Fitting a nanobody to 3-hydroxybutyrate dehydrogenase

A histidine sits on a loop of our target, 3-hydroxybutyrate dehydrogenase, offering a ring that can both hydrogen-bond and pack. The binder facing it is a nanobody.

Target: MVKDKVVFVTGAASGIGKQIAESFLKNGAKVMFSDINQEALNNTITELQKKGYDCMSVKCDVTKEEEINHAIDKTVEKYGRLDILINNAGLQHVSMIEDFPTDKFEFMIKIMLTAPFIATKKAFPIMKKQGFGRIINMASINGVIGFAGKAAYNSAKHGLIGLTKVAALEAADSGITVNALCPGYVDTPLVRGQFNDLSKTRNIPLENVLEEVLYPLVPQKRLLDVQEIADYAMFLASDNAKGITGQACLLDGGYTAQ

Starting nanobody: QVQLVESGGGLVQAGGSLRLSCAASGSEGSFEDMGWYRQAPGKQRELVAVIYSNRIIYYADSVEGRSTISSDNAKNTVYLQLSSLKPEDTAVYYCNAQIPSSSRLGRFKEYWGQGTQVTVSS

Co-folded model of the target and the binder:
């Protein structure tokens, strides 16, 4: 689906972004990993290159437009093109609105909304000249529904779906699709650690924790596997998805259908 | 159960430097963010710097270029290096952390230290 495609991923040193980037490599893509954490990038790239994968890394602080531009230029310099842009960098802060620090709110908008805009702005001339492009904006179910205490995260992710629609319309005749991938609750070490900690602290079986916390929210009564997220991203990036553009592409175990 | 303990405050002359430390104990999971606020006499508490679990860093304009925040995840400790200190930097500095809640998905618990005094004399 993505063999020989050139991919640029932000927030790729850890978590979902790393897993997505690795899945693209395993399916024959060429991947530029970007993240602010240079040490984690170096460790990841060393391991993957030993396995024969075609990848590189670049340090990128997505709050700096010049660093985003530089990272994309390095990708084109190395691989000759840019086929797939994955905007994944993100962070969280939870606070009620009256207690939410304004500077944190603005910073989160910069990371999760302004940065994808800048990356899209940089990528568009390249992709339009190629006649091919795929932009995947990592949003969330919190891009389509609300969650109390997450004013900045929800605002950025809702705005990111708005950006997705506009970018898709502007690029519709250029062989480019732009979509927002909207995951629900994903099985990551951080999330699994939370459940394991509660199980131990309250001396109750893990299943009972899941029944109290997860199952009321998710009709499928499970966490999503990170590989499911990566598989959906690869499908959206493929030639088979050329008719999918401007969409909030949910993968949520039924969460938002209820 | 989580406790944040600040250290490294004290009296310093203008133009000097200090390194603040915040050690977390009783934490059972990763921090989503850790950082520093400060409160000068008669002023509201203000954000100074934050380091996030993915190593993204925020600095307030008032300390940008004169501060460095870092973390030692093995020790659950965050550091704030302040240099070129001014009398206006005199405040109580509070450590703050957000930890993912184990009882509610997508929720975080916020913790505060008791504060460490920084006094900058002219």

Every structure and effect here comes from computer prediction, not measurement. Numbering is sequential along each chain, with no antibody scheme. Each round makes replacements in the reference, the best binder so far, and is compared with it.

The binder's Asp33 bonds to target His93 and Lys104, its Arg104 grazes target Val213, and its Phe108 rests on target Val94. Does predicted binding survive D33S/R104Y/F108V intact?

Result: No, it weakens, and no reliable pose emerges. Losing Asp33's salt bridge may matter, but the replacements cannot be separated.

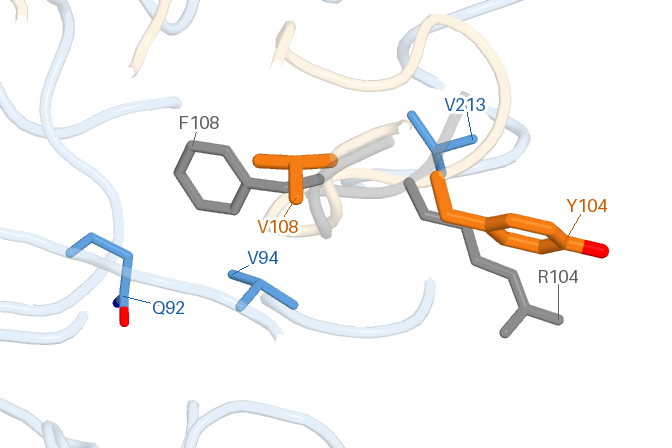
F108V and R104Y near target Gln92, Val94 and Val213, with old side chains gray, new ones orange and target residues blue. These views use one predicted model apiece and draw its polar contacts as dashes; the text goes by what most predictions agree on, which may be fewer bonds.

In the binder, Tyr58 hydrogen-bonds to target Asp103 and packs against it and Phe107, while Gly106 brushes target Val94, Phe147 and Lys150. Is Y58F/G106R predicted to be better, worse or the same?

Result: Worse, with the pose uncertain. Phenylalanine lacks the bonding hydroxyl, and arginine may sit badly near the target's lysine.

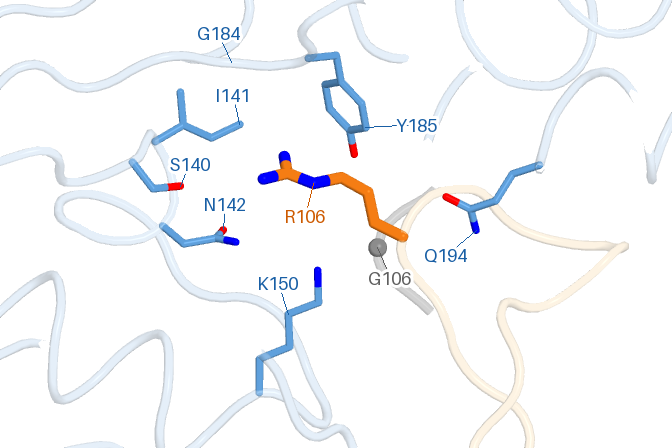
G106R with target Lys150, Tyr185 and Gln194.

The binder's Gln98 lies against target His93 and Val94, hydrogen-bonding to the histidine and the valine's backbone. Does Q98N make this a weaker binder in the model?

Result: Yes, weaker, with no dependable pose. The shorter amide may struggle to reach its partners in this design.

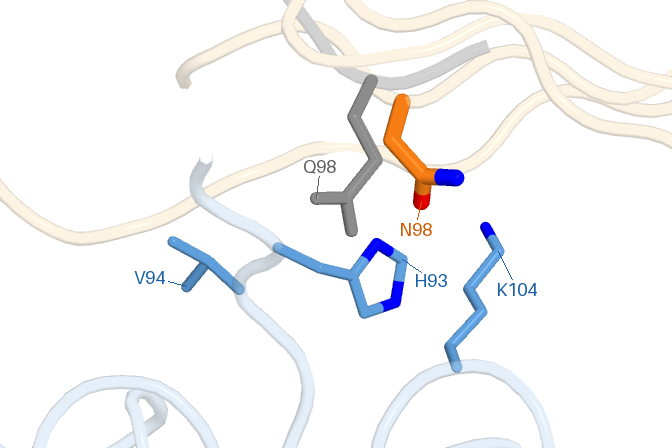
Q98N beside target His93, Val94 and Lys104.

The binder's Arg55 leans on target Asn37, and its Arg104 skims target Val213. Should we expect R55G/R104I to improve binding?

Result: Yes, improvement is expected, and this becomes the reference. Gly55 only brushes target Ile36 and Asn37, and Ile104 grazes target Leu198. Such light contacts explain little, though isoleucine plausibly suits nonpolar neighbours better than arginine.

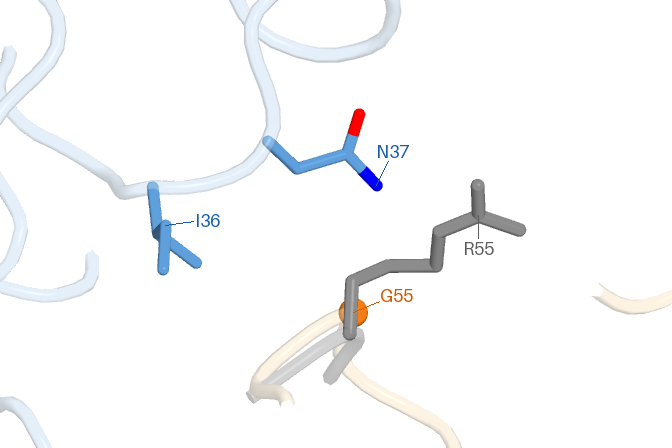
R55G next to target Ile36 and Asn37.

Tyr52, in the binder's CDR2 loop, packs against target Leu91 and Phe107, while its Glu110 just reaches target His93. Does modelled binding come through Y52M/E110K intact?

Result: No, it weakens sharply, and the pose becomes unreliable. Flexible methionine may be a poor substitute for a flat ring, though the charge reversal could also hurt.

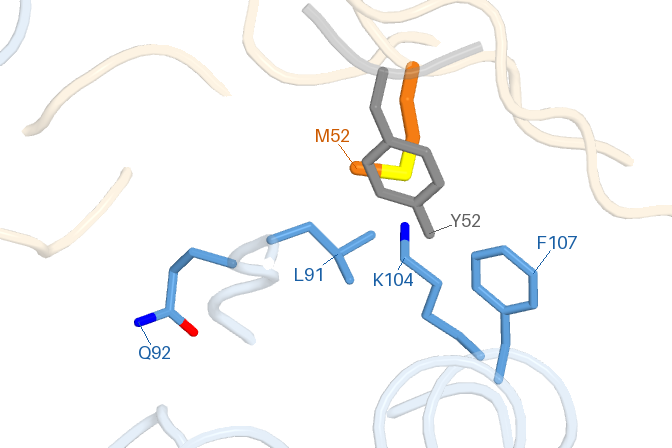
Y52M among target Leu91, Lys104 and Phe107.

Glu32, in the binder's CDR1, touches target Gln92 and hydrogen-bonds to its backbone, and Tyr52 still sits on target Leu91 and Phe107. Where does E32N/Y52F stand in the prediction: better, worse or level?

Result: Better, so both are carried forward. Asn32 keeps the backbone bond and Phe52 keeps the packing. The hydroxyl seems dispensable on this greasy patch, but no new contact explains the gain.

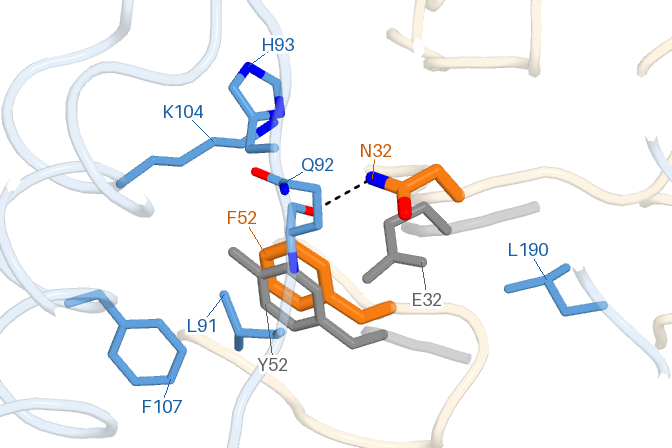
Y52F and E32N with target Leu91, Gln92 and Phe107.

The binder's Ser103 bonds through its backbone to target Arg202, and its Glu110 now has no lasting partner. Does S103V/E110D weaken predicted binding?

Result: Not weaker, just about equivalent, and the reference stays. Valine makes the same backbone bond, which needs no particular side chain, and Asp110 is also unengaged.

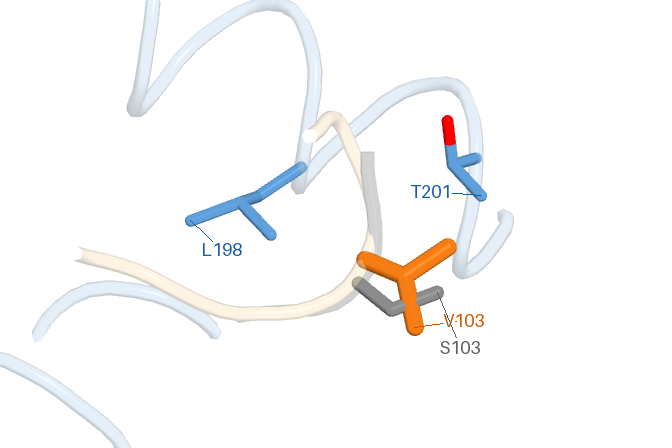
S103V near target Leu198 and Thr201.

Binder Asn32 bonds to the backbone of target Gln92. In CDR3, Pro100 rests on target Gln194, and Gly106 skims target Val94, Phe147 and Lys150. If we introduce N32L/P100E/G106N, should we expect an improvement?

Result: Yes, one is predicted, giving a new reference with a shifted pose. Leu32 packs on target Gln92, Glu100's backbone bonds to target Gln194, and Asn106 meets target Phe147 and bonds to the backbone of Ala148. The binder's Phe52, Ser103 and Ile104 also gain target Lys104, Gln194 and Tyr185 respectively, while its Leu105 leaves target Phe195. The benefit probably reflects this broad resettling.

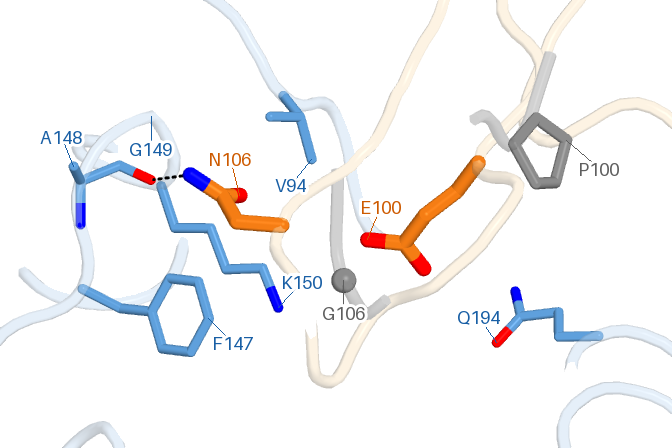
G106N and P100E with target Phe147, Ala148 and Gln194.

Now the binder's Leu32 lies on target Gln92, and its Phe52 against target Leu91, Lys104 and Phe107. Does predicted binding withstand L32Q/F52L?

Result: No, it drops steeply, leaving no trustworthy pose. Losing the ring is again a suspect, although glutamine at 32 may share the blame.

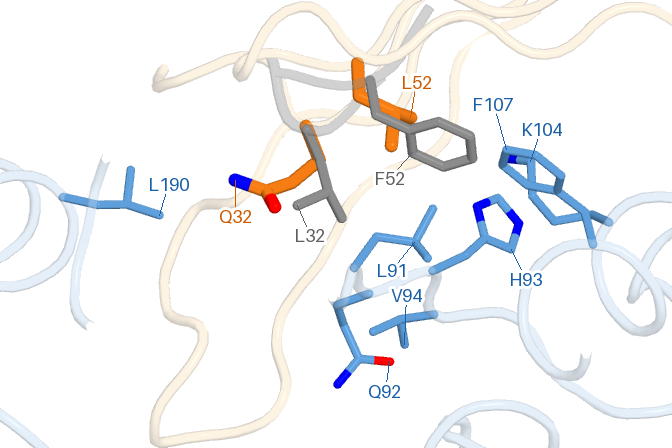
F52L and L32Q with target Leu91, Gln92 and Phe107.

Binder Leu32 still packs on target Gln92. Is L32W modelled as better, worse or the same?

Result: Worse. Trp32 finds no stable contact. The binder's Phe31 gains target Leu190, but its Asp33 loses target His93 and Lys104, and its Gln98 stops packing on His93. The large ring apparently disturbs its neighbours.

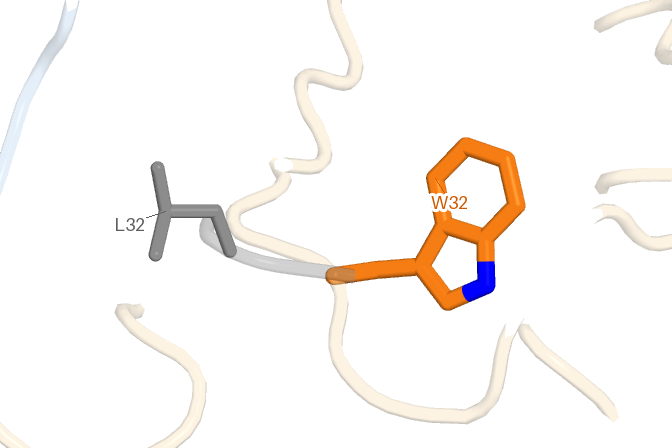
L32W, with the old binder laid onto the new pose and no target residue close enough to draw.

The binder's Asp33 hydrogen-bonds to target His93 and forms a salt bridge with target Lys104, while its Ile57 grazes target Phe107. Would D33E/I57T give a weaker binder in the model?

Result: Yes, a weaker one. Glu33 keeps both bonds and adds packing on His93, Thr57 still grazes Phe107, and binder Tyr37 gains a bond to Lys104. However, the binder's Phe52 no longer packs on Lys104, nor its Gln98 on His93. The longer acid may displace them.

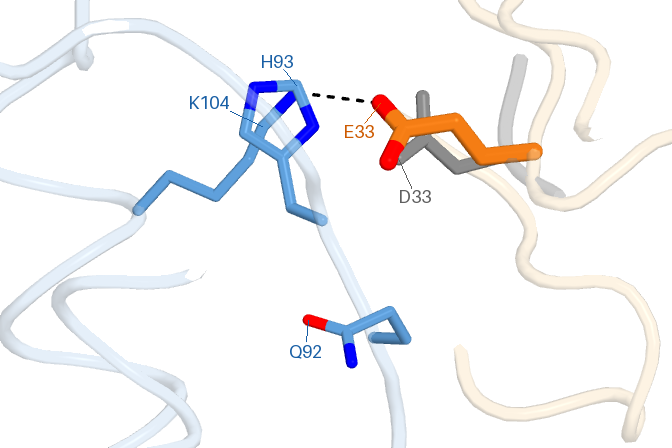
D33E with target Gln92, His93 and Lys104.

Binder Tyr58 bonds to target Asp103 and lies against it and Phe107, and binder Phe108 covers target Val94. Should we expect Y58F/F108I to help?

Result: No, expect a decline. Both new residues keep the packing, but the bond to Asp103 disappears, a plausible cost. Elsewhere, binder Ser103 adds a bond to target Gln194, and binder Ile104 loses target Leu217.

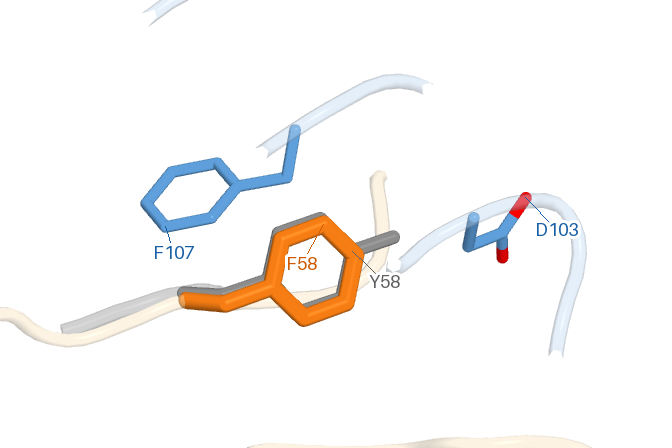
Y58F against target Asp103 and Phe107.

The binder's Val50 and Phe52 both press on target Lys104, with Phe52 also on target Leu91 and Phe107. Does modelled binding survive V50I/F52L?

Result: No, it falls heavily, and the model cannot place the binder with confidence. Each design lacking a ring at 52 has fared badly, though always with a second replacement present.

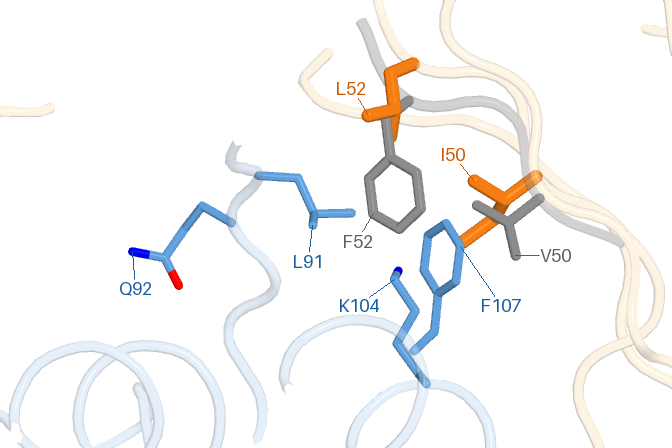
F52L and V50I with target Leu91, Lys104 and Phe107.

Binder Ile56 touches target Leu91, Phe107 and Ile111, and binder Gln98 bonds to target His93 and the Val94 backbone. Is I56V/Q98S predicted to be better, worse or unchanged?

Result: About the same, so it is not kept. Val56 loses Ile111 and Ser98 only brushes its partners. New contacts may compensate: the binder's Leu32, Tyr37 and Phe108 reach target Val94, Lys104 and Gly149 respectively.

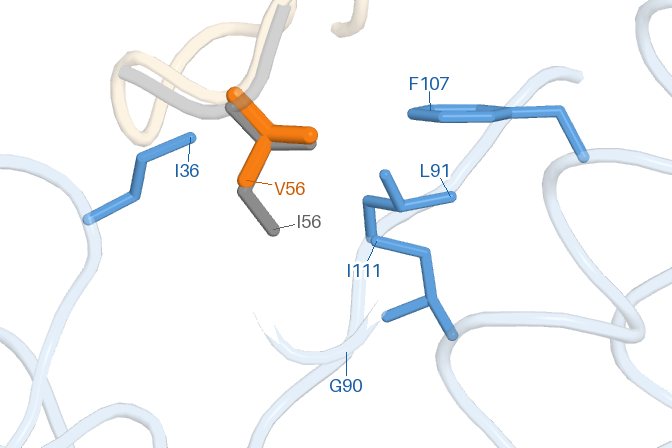
I56V with target Leu91, Phe107 and Ile111.

In the binder's CDR3, Leu105 rests on target Val213 and Phe108 on target Val94. Does L105V/F108L weaken predicted binding?

Result: Yes, greatly. Val105 keeps Val213, while Leu108 packs on target Ser95 instead of Val94. Smaller side chains may fill the space less well, but these contacts hardly account for so large a loss.

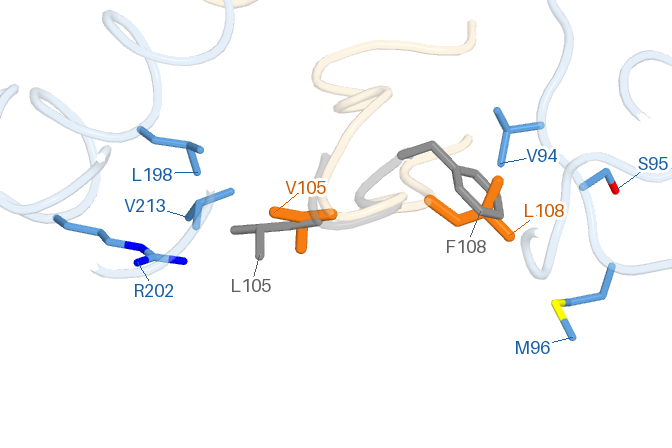
L105V and F108L near target Val94, Ser95 and Val213.

The binder's Asn54 bonds to the backbone of target Gly90. Its Ile104 nestles among target Tyr185, Phe195, Val213 and Leu217, with its Leu105 also on Val213. Should we expect a gain from N54S/I104L/L105F?

Result: No, expect a large decline. Leu104 adds target Leu214 and Phe105 adds target Leu198, but Ser54 merely skims target Gly90 and Leu91. The lost backbone bond may be responsible, or the extra packing may reflect crowding.

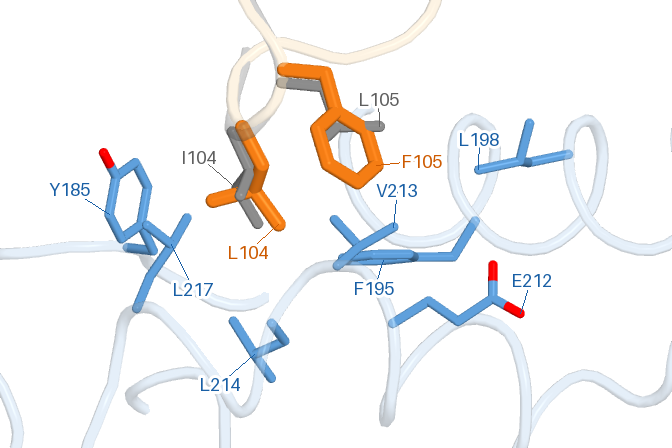
I104L and L105F among target Tyr185, Phe195, Leu198 and Val213.

Binder Gln98 still packs on target His93 and Val94, bonding to the ring and the valine's backbone. Does predicted binding survive Q98N in the present reference?

Result: Yes, and it improves, making this the reference. Asn98 keeps both bonds but no longer packs on Val94. The binder's Leu32 now reaches target His93 and Val94, and its Ser103 bonds to target Lys150. The same replacement hurt the starting design, so the shorter amide probably pays off only with these neighbours and this pose.

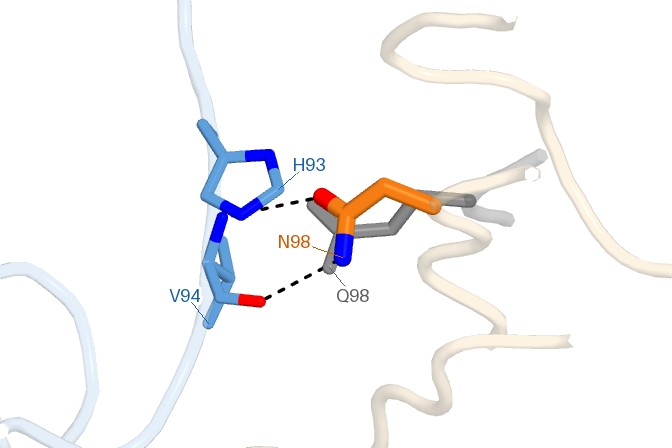
Q98N beside target His93 and Val94.

That design is the overall best, carrying E32L/Y52F/R55G/Q98N/P100E/R104I/G106N. It is predicted to bind far better than the start, with a confidently modelled interface.

Final nanobody: QVQLVESGGGLVQAGGSLRLSCAASGSEGSFLDMGWYRQAPGKQRELVAVIFSNGIIYYADSVEGRSTISSDNAKNTVYLQLSSLKPEDTAVYYCNANIESSSILNRFKEYWGQGTQVTVSS

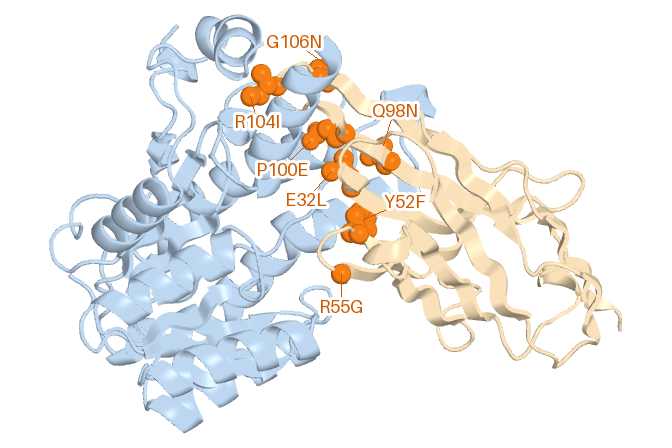
The whole final complex, with the target pale blue, the binder pale orange and the side chains that differ from the start as orange spheres.

So what does this target want? Around its Leu91 and Phe107, the predictions favor an aromatic ring at binder position 52, an aliphatic side chain at 56, and tyrosine at 58, whose hydroxyl reaches target Asp103. Along the target's Gly90 to Val94 loop, they favor compact polar partners: asparagine at 54, aspartate at 33 bridging target His93 and Lys104, and asparagine at 98 once its surroundings suit it, with leucine at 32 alongside.

In CDR3, they favor isoleucine at 104 and leucine at 105 for the nonpolar patch around target Val213, asparagine at 106 for the target's Ala148 backbone, and phenylalanine at 108 over target Val94. They argue against tryptophan at 32 and, less firmly because those replacements came in groups, against losing the rings at 52 and 108, lengthening the acid at 33, or giving up the hydrogen bonds at 54 and 58.